An arginine, long and positively charged, sits on a helix of the target, a bacterial universal stress protein. Beside it lies a valine, and a largely hydrophobic strand follows close behind.

The target's sequence is: MYKRILVPIDLQQDDRARRLGLNRAVELCRFYHAKLFALTVVPDMGMPIVAHYFPEDAGDKIVAEAETMLHEMVDSYIPDDIEVQHLVAQGSIYRRILRMAEKVDADLIVMPAHRMKLQDYLLGSNTAKVVRHAPCSVLVVRCDNDDCYELYEQNG

The starting design, a 90-residue minibinder, is: MSEEERRRRRARRALRALREAMEEMGFEVDKKEPPVLPLEPDASDEAVESLLEKLLALAPGDVLVKVDPDGIIFSLPPGGLLVRIRRRKR

Folding the sequences together gives this model.
Amino acid sequence: MYKRILVPIDLQQDDRARRLGLNRAVELCRFYHAKLFALTVVPDMGMPIVAHYFPEDAGDKIVAEAETMLHEMVDSYIPDDIEVQHLVAQGSIYRRILRMAEKVDADLIVMPAHRMKLQDYLLGSNTAKVVRHAPCSVLVVRCDNDDCYELYEQNG
Amino acid sequence: MSEEERRRRRARRALRALREAMEEMGFEVDKKEPPVLPLEPDASDEAVESLLEKLLALAPGDVLVKVDPDGIIFSLPPGGLLVRIRRRKR
Repeated sequence: MYKRILVPIDLQQDDRARRLGLNRAVELCRFYHAKLFALTVVPDMGMPIVAHYFPEDAGDKIVAEAETMLHEMVDSYIPDDIEVQHLVAQGSIYRRILRMAEKVDADLIVMPAHRMKLQDYLLGSNTAKVVRHAPCSVLVVRCDNDDCYELYEQNG
Repeated sequence: MSEEERRRRRARRALRALREAMEEMGFEVDKKEPPVLPLEPDASDEAVESLLEKLLALAPGDVLVKVDPDGIIFSLPPGGLLVRIRRRKR
């Protein structure tokens, strides 16, 4: 029985890919009556759109903008009956996911897997490292169509 | 044949294919219980990743991974196969 579910969200992912991970996490929160922890990690390279506007103090502005974008996304996709906590971290993607899972005492992390066209799957480096090192269970969400993307792994 | 029976036949075929794939990879699969696959103590992260990728290809849905002190457990979706990878003590 899961009570504290962490879902990492890539704010630069297209809308369809994001909804697959979020929808699964919402289904689980309803089934278990769990609290959802929605985490976005700002990579060390930052988010291009925020860095474009605020180059001199981009670090603080990038985190603040990520928080705003995360809040808007949660409001758009997460039903009001789900208890959600918004989380923003900066740094190495998989390391921050693992650290946040410990910090909020998560008992489940929801991670994606990418489907290759020939029915092969590729975990991507972040999902593989989270699965190997997680302090709790990890649900690897299988995507059955071409809308799936690696979490934070572009051009891969 | 009902839709439920067709679902059960597909599930049985998927389970046989998964067992054959795991045996081909060198794991022992217990026929009487959900498989608990021993994993060598020095198995690499790449070996675990490769197995999970093969399980994802064969599973009818999402794969739940649980890590406990004795190893890694893969749970395939509802009514599916529970696969445990346990480190062997040799």

All structures and binding outcomes here are computational predictions, and none has been measured. Each step makes replacements in the baseline, the best binder so far, and replaced residues always belong to the binder.

The first step combines Leu52→Ala and Leu56→Val in helix 2 with Leu64→Phe in strand 2. The starting design cannot be placed reliably on the target, so these leucines have no assignable partners. The variant is less likely to bind, by the model, and is dropped. It too lacks a dependable placement, leaving no contacts to explain the result.

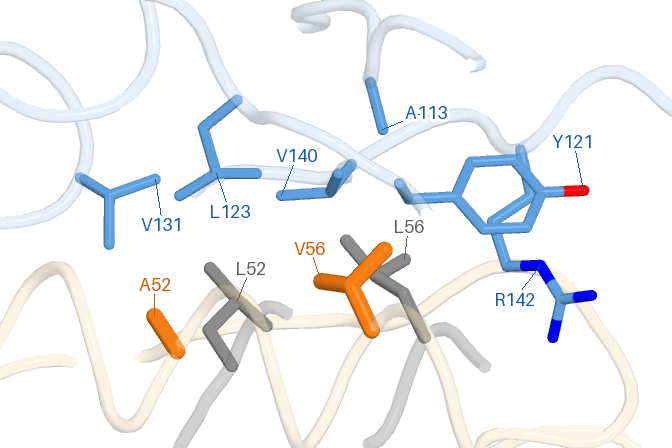
Leu56→Val and Leu52→Ala near target Leu123, Val131 and Val140, with old side chains gray, new ones orange and target residues blue. Only one of the repeated predictions is pictured each time, with dashes for its possible hydrogen bonds; only those that persist from model to model count as bonds in the text.

Still on the unplaced starting design, the next step makes Arg10→Ile in helix 1, Glu28→Arg in a loop and Leu52→Phe. Predicted affinity rises sharply, and all three enter the baseline. The binder now has a definite position, with Phe52 against target Ala128, Val131 and Arg132, and Ile10 against target Tyr149, Tyr152 and Glu153. Binder Arg28 finds no lasting partner. Two separate hydrophobic anchors plausibly fix the orientation, although no single replacement can take the credit.

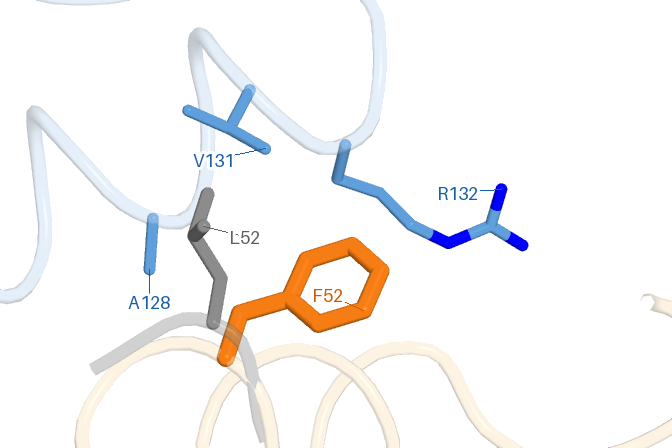
Leu52→Phe beside target Ala128, Val131 and Arg132, with the old binder laid onto the new pose.

Ile72→Trp enlarges a strand 3 residue that only grazes target Val131 and Arg132. The replacement is computed to be favorable and is kept. Trp72 donates a hydrogen bond to the target's Val131 backbone and rests against Arg132. The binder shifts, bringing its Lys54 to target Tyr121 while giving up contacts with target Ala128 and Cys143. The indole probably suits this spot because it offers both a broad face and an NH donor.

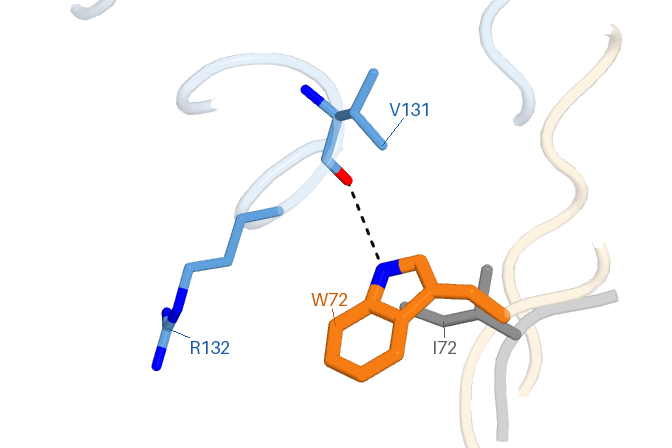
Ile72→Trp with target Val131 and Arg132.

Phe52→Ile removes the ring that lies on target Val131 and Arg132. Predicted affinity is essentially unchanged, so Phe52 stays. Isoleucine reaches both partners as well as target Ala128, and the shifted binder trades target Tyr121 for Cys143, Tyr149 and Tyr152. Evidently a branched hydrophobic side chain can stand in for the ring.

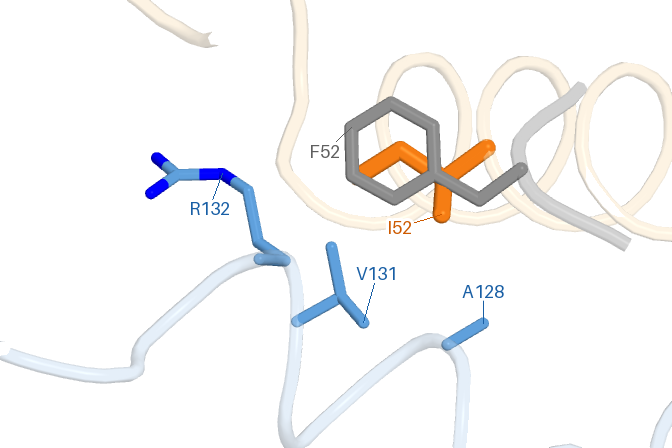
Phe52→Ile with target Ala128, Val131 and Arg132.

Lys54→Leu, Asp62→Met and Val65→Asn come together. Lys54, in helix 2, touches target Tyr121. Asp62, in a loop, forms a salt bridge with target Arg24, touches Val141 and hydrogen-bonds to the Arg142 backbone. Val65, in strand 2, meets target Val131 and pairs backbone to backbone with Val138. This set is expected to reduce affinity greatly, and the binder no longer has a reliable placement. Losing the salt bridge and putting a polar, poor strand former beside a valine are both plausible causes.

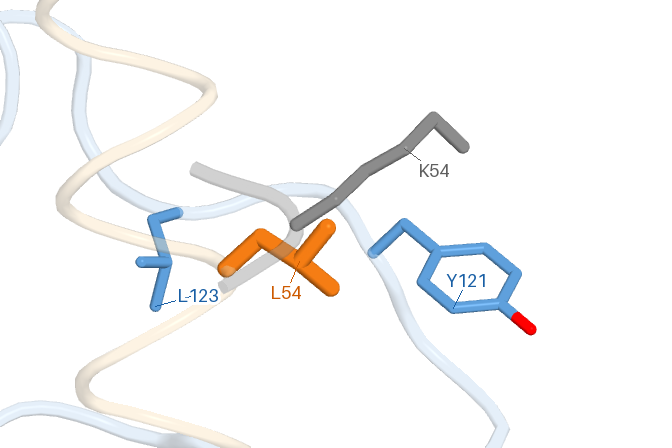
Lys54→Leu near target Tyr121 and Leu123, with the variant laid onto the earlier pose.

Leu56→Gln alters a helix 2 residue that leans on target Val140 and hydrogen-bonds through its backbone to Arg142. Predicted affinity falls. Glutamine retains both contacts, and binder Glu49 gains target Ala128, but the binder's Lys54 and Phe74 part from target Tyr121 and Val131, respectively. The likely cost is burying an amide, which would rather face water, against a nonpolar surface.

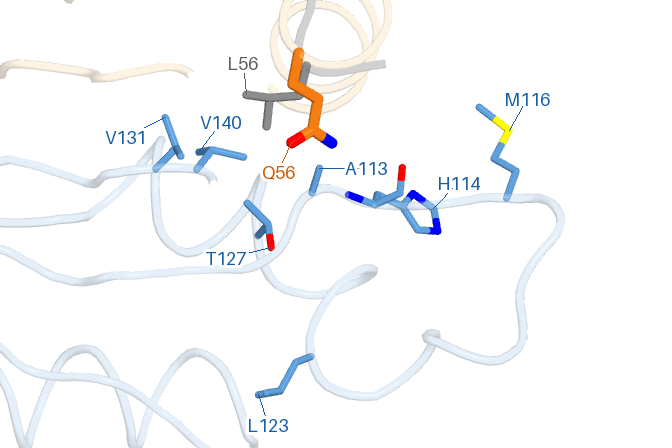
Leu56→Gln among target Leu123, Thr127, Val131 and Val140.

The next step joins Glu53→Ala and Lys54→Ala in helix 2 to Phe74→His in strand 3. On the target, Glu53 contacts Leu123 and Ala128, Lys54 contacts Tyr121, and Phe74 contacts Val131. The combination is computed to be strongly unfavorable. The binder moves, His74 ends up by target Phe31 and Tyr32, and the alanines make little or no contact. Binder Trp72 loses both its interactions, and new backbone hydrogen bonds to target Arg132 apparently cannot compensate.

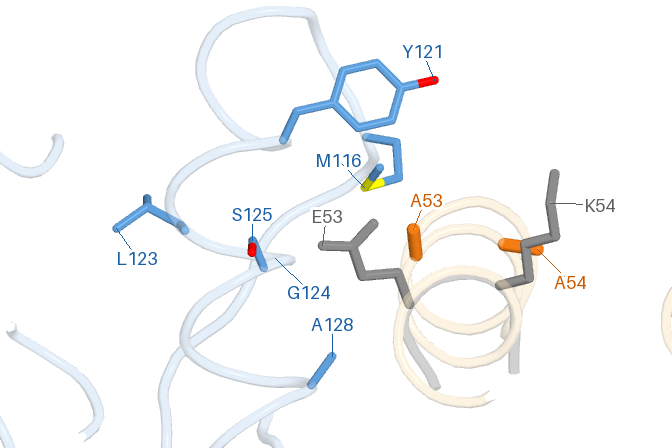
Glu53→Ala and Lys54→Ala near target Tyr121, Leu123 and Ala128.

Phe52→Met, Lys54→Ile and the loop replacement Pro60→Phe follow. Phe52 covers target Val131 and Arg132, Lys54 meets target Tyr121, and Pro60 just brushes target Arg142. By the model, this variant is less likely to bind. Methionine keeps the ring's partners, but Ile54 only skims target Leu118 and Leu122, Phe60 holds nothing steadily, and binder Glu49 stops resting on target Lys129. The added hydrophobic surface seems to go largely unused.

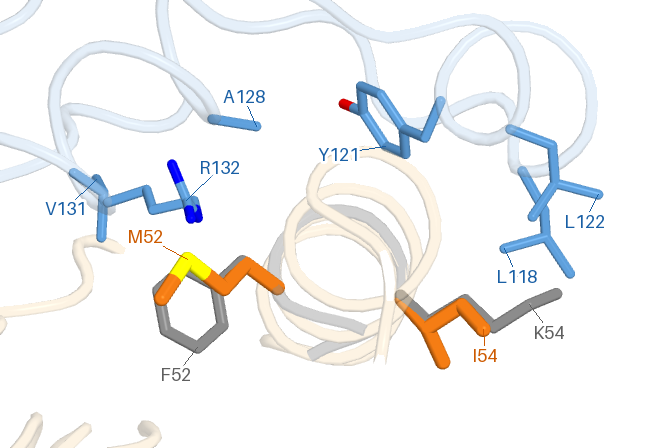
Phe52→Met and Lys54→Ile with target Leu118, Tyr121, Val131 and Arg132.

Val63→Ile adds a carbon to a strand 2 residue whose backbone pairs with target Val140. The change is computed to be neutral, and valine is retained. The hydrogen bond survives a shift that separates binder Lys54 from target Tyr121. Both side chains are β-branched and favor strands, which probably makes them interchangeable here.

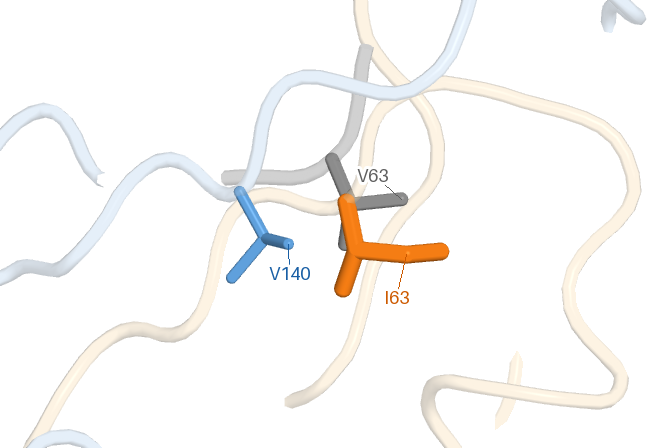
Val63→Ile opposite target Val140.

Glu49→Ala, in helix 2, is tried with Lys54→Leu and Val65→Ile. Glu49 lies against target Lys129 and Arg132, forming a salt bridge with the lysine. Lys54 touches target Tyr121, and Val65 engages target Val131 and Val138. Predicted affinity falls steeply. Ala49 scarcely reaches target Ala128 and Leu54 has no stable partner, while Ile65 keeps its contacts and adds packing on target Val138. The lost charge pair is a reasonable suspect, though it is not tested alone.

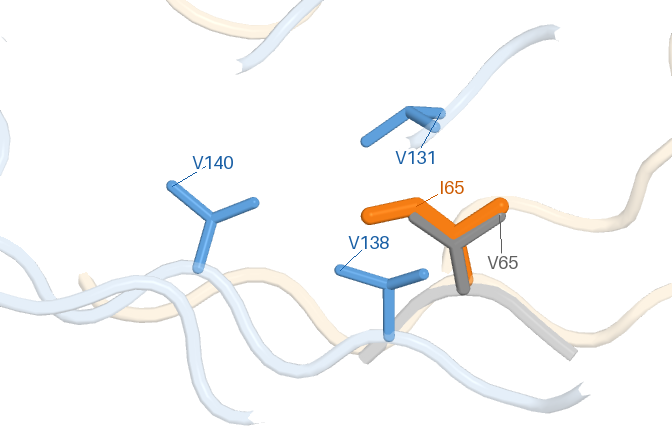
Val65→Ile with target Val131, Val138 and Val140.

Glu49→Asp shortens the acid that pairs with target Lys129. With it come Leu58→Asp, at a helix 2 residue touching target Leu118, and Phe74→Leu, at the ring on target Val131. Together they are expected to reduce affinity. In the shifted complex, Asp49 pairs with target Arg132 instead, Asp58 grazes target Arg142, and Leu74 loses steady contact. The hydrogen bond from binder Trp72 moves to the target's Arg132 backbone. Thinner hydrophobic packing may explain the decline.

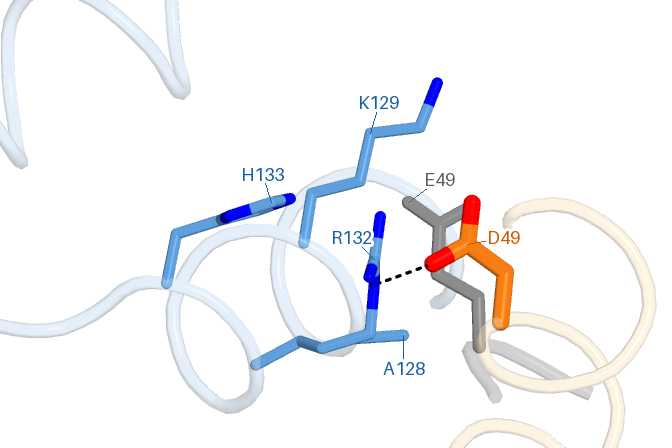
Glu49→Asp with target Ala128, Lys129, Arg132 and His133.

Leu58→Asp appears again, now with Phe52→Leu and Phe74→Met. Leu58 touches target Leu118, both rings touch target Val131, and Phe52 also meets target Arg132. The result is far less likely to bind, by the model, and cannot be positioned with confidence. Asp58 allows a defined complex in the previous step, so removing both rings may be what tips the balance. Notably, the unplaced starting design also has leucine at position 52.

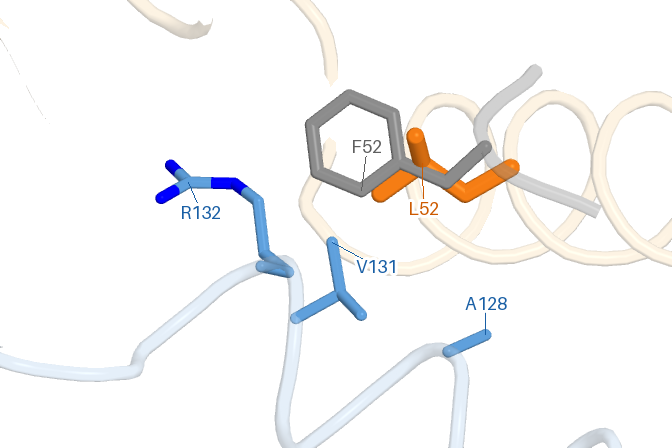
Phe52→Leu beside target Ala128, Val131 and Arg132.

Leu56→Phe puts a ring where leucine contacts target Val140 and Arg142. Predicted affinity holds about level, and Leu56 remains. Phenylalanine keeps those contacts and extends to target Thr127 and Val131, but the binder shifts and its Phe74 and Lys54 lose their partners. Gains and losses appear to cancel. Set beside the glutamine result, this suggests that nonpolar character matters more here than size.

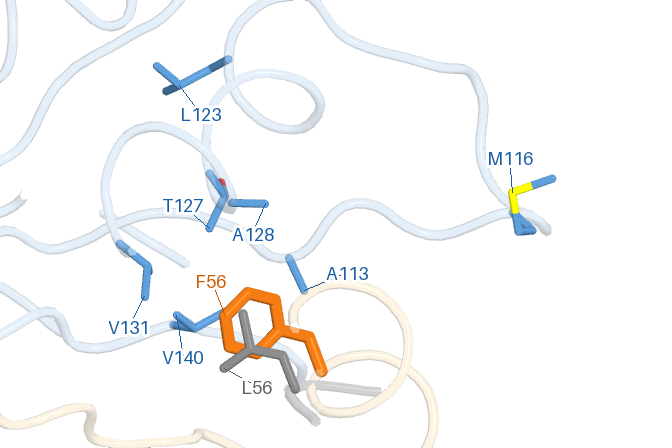
Leu56→Phe among target Thr127, Val131 and Val140.

Asp45→Glu lengthens a helix 2 acid that forms a salt bridge with target Arg132. It is expected to enhance affinity and joins the baseline. The bridge persists, and helix 1 gains contacts: binder Arg6 pairs with target Glu153, and Ile10 settles on target Tyr149 and Tyr152, although Lys54 leaves target Tyr121. The extra methylene may let the binder hold the arginine while seating its other helix better.

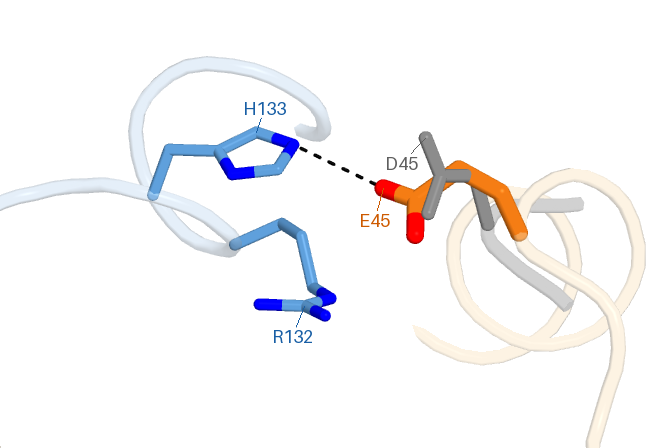
Asp45→Glu with target Arg132 and His133.

Val63→Thr swaps a methyl for a hydroxyl at the residue paired with the target's Val140 backbone. This is computed to be unfavorable. The backbone bond remains, yet the helix 1 contacts just gained disappear. Since isoleucine is tolerated and threonine has nearly valine's shape, polarity is the likely problem, perhaps through the binder's own packing.

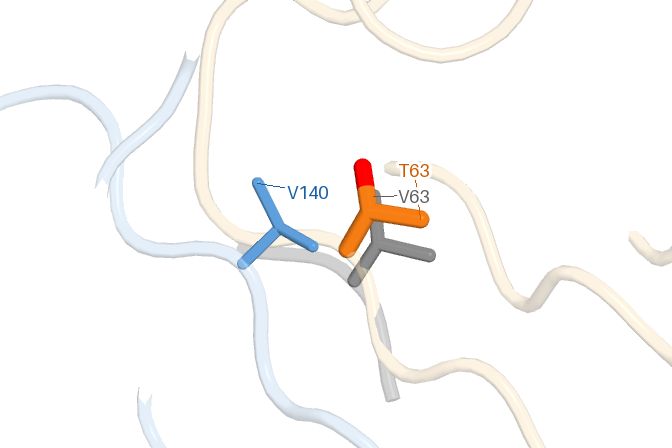
Val63→Thr opposite target Val140.

Pro77→Lys changes a loop residue in marginal contact with target Leu139. Predicted affinity drops. Lysine finds no regular partner, while binder Arg13 loses target Gly156, and binder Ala14 and Ala17 lose target Tyr152. Local contacts do not explain this, though proline's rigidity may help hold the fold in position.

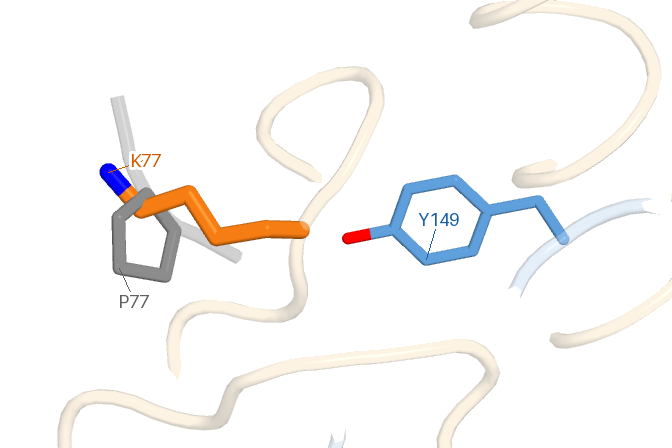
Pro77→Lys with target Tyr149, the old binder laid onto the new pose.

Arg6→His in helix 1 is combined with Glu45→Asp and Phe74→Tyr. Arg6 rests on target Tyr149 and pairs with Glu153, Glu45 pairs with target Arg132, and Phe74 sits on target Val131. The model makes this variant much less likely to bind. Asp45 keeps its bridge, but His6 disengages, Tyr74 hardly reaches the valine, and binder Ile10 loses its packing. Aspartate is already the less favored choice at position 45, and the lost positive charge and added hydroxyl may compound it.

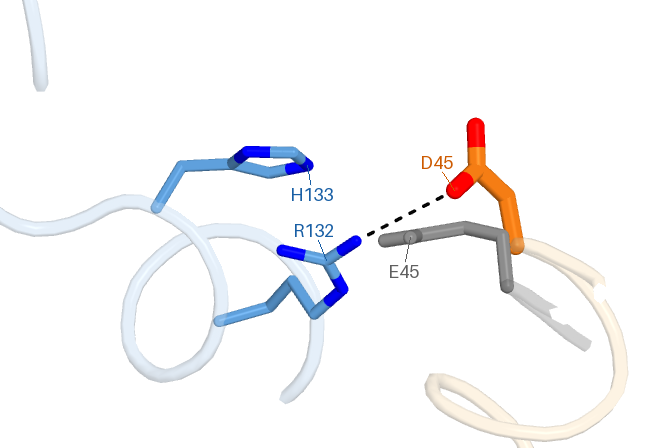
Glu45→Asp with target Arg132 and His133.

Another step makes Arg9→Phe in helix 1, Glu45→Gln and Leu64→Met. Arg9 lightly touches target Glu153, Glu45 bridges to target Arg132, and Leu64 lies on target Leu139. The trio is expected to reduce affinity. Met64 spreads onto target Tyr2 and Leu108 as well, but Phe9 has no steady partner, Gln45 merely brushes the arginine, and binder Ile10 and Arg13 lose contacts. Neutralizing the acid and loosening helix 1 plausibly outweigh methionine's reach.

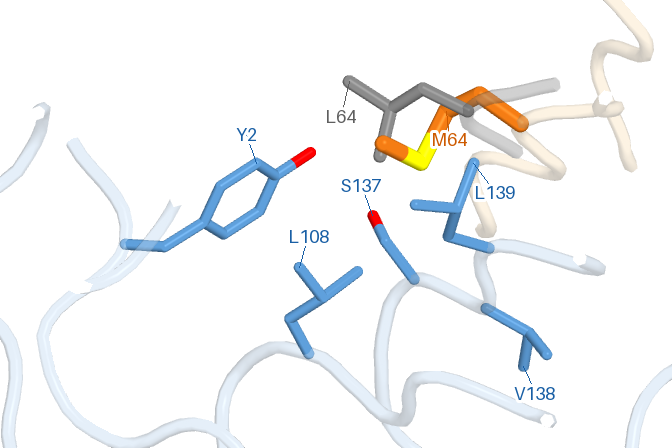
Leu64→Met with target Tyr2, Leu108 and Leu139.

The best design overall carries Arg10→Ile, Glu28→Arg, Asp45→Glu, Leu52→Phe and Ile72→Trp. It has a confidently modelled interface and is predicted to be far more likely to bind than the start.

Its sequence is: MSEEERRRRIARRALRALREAMEEMGFRVDKKEPPVLPLEPDASEEAVESLFEKLLALAPGDVLVKVDPDGWIFSLPPGGLLVRIRRRKR

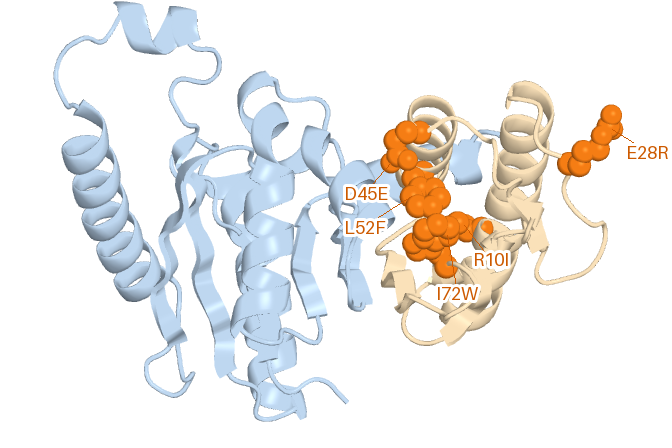
The whole final complex, with the target pale blue, the binder pale orange and side chains that differ from the start as orange spheres.

The predictions favor a binder that holds three parts of this target together. At the target helix bearing Val131 and Arg132, they favor phenylalanine or isoleucine at binder position 52, tryptophan at 72 and phenylalanine at 74, flanked by glutamates at 45 and 49. Along the target strand from Val138 to Val140, they favor backbone pairing through valine or isoleucine at binder position 63 and valine at 65, supported by leucine or phenylalanine at 56 and by Asp62 facing target Arg24. At target Tyr149, Tyr152 and Glu153, they favor binder Ile10 and Arg6. The preferences at 6, 10, 49, 62, 65 and 74 rest on combined replacements and are less certain. The predictions argue against polar side chains at 56 and 63, lysine in place of Pro77, removing paired charges, and adding hydrophobic groups where the target offers them nothing to rest on.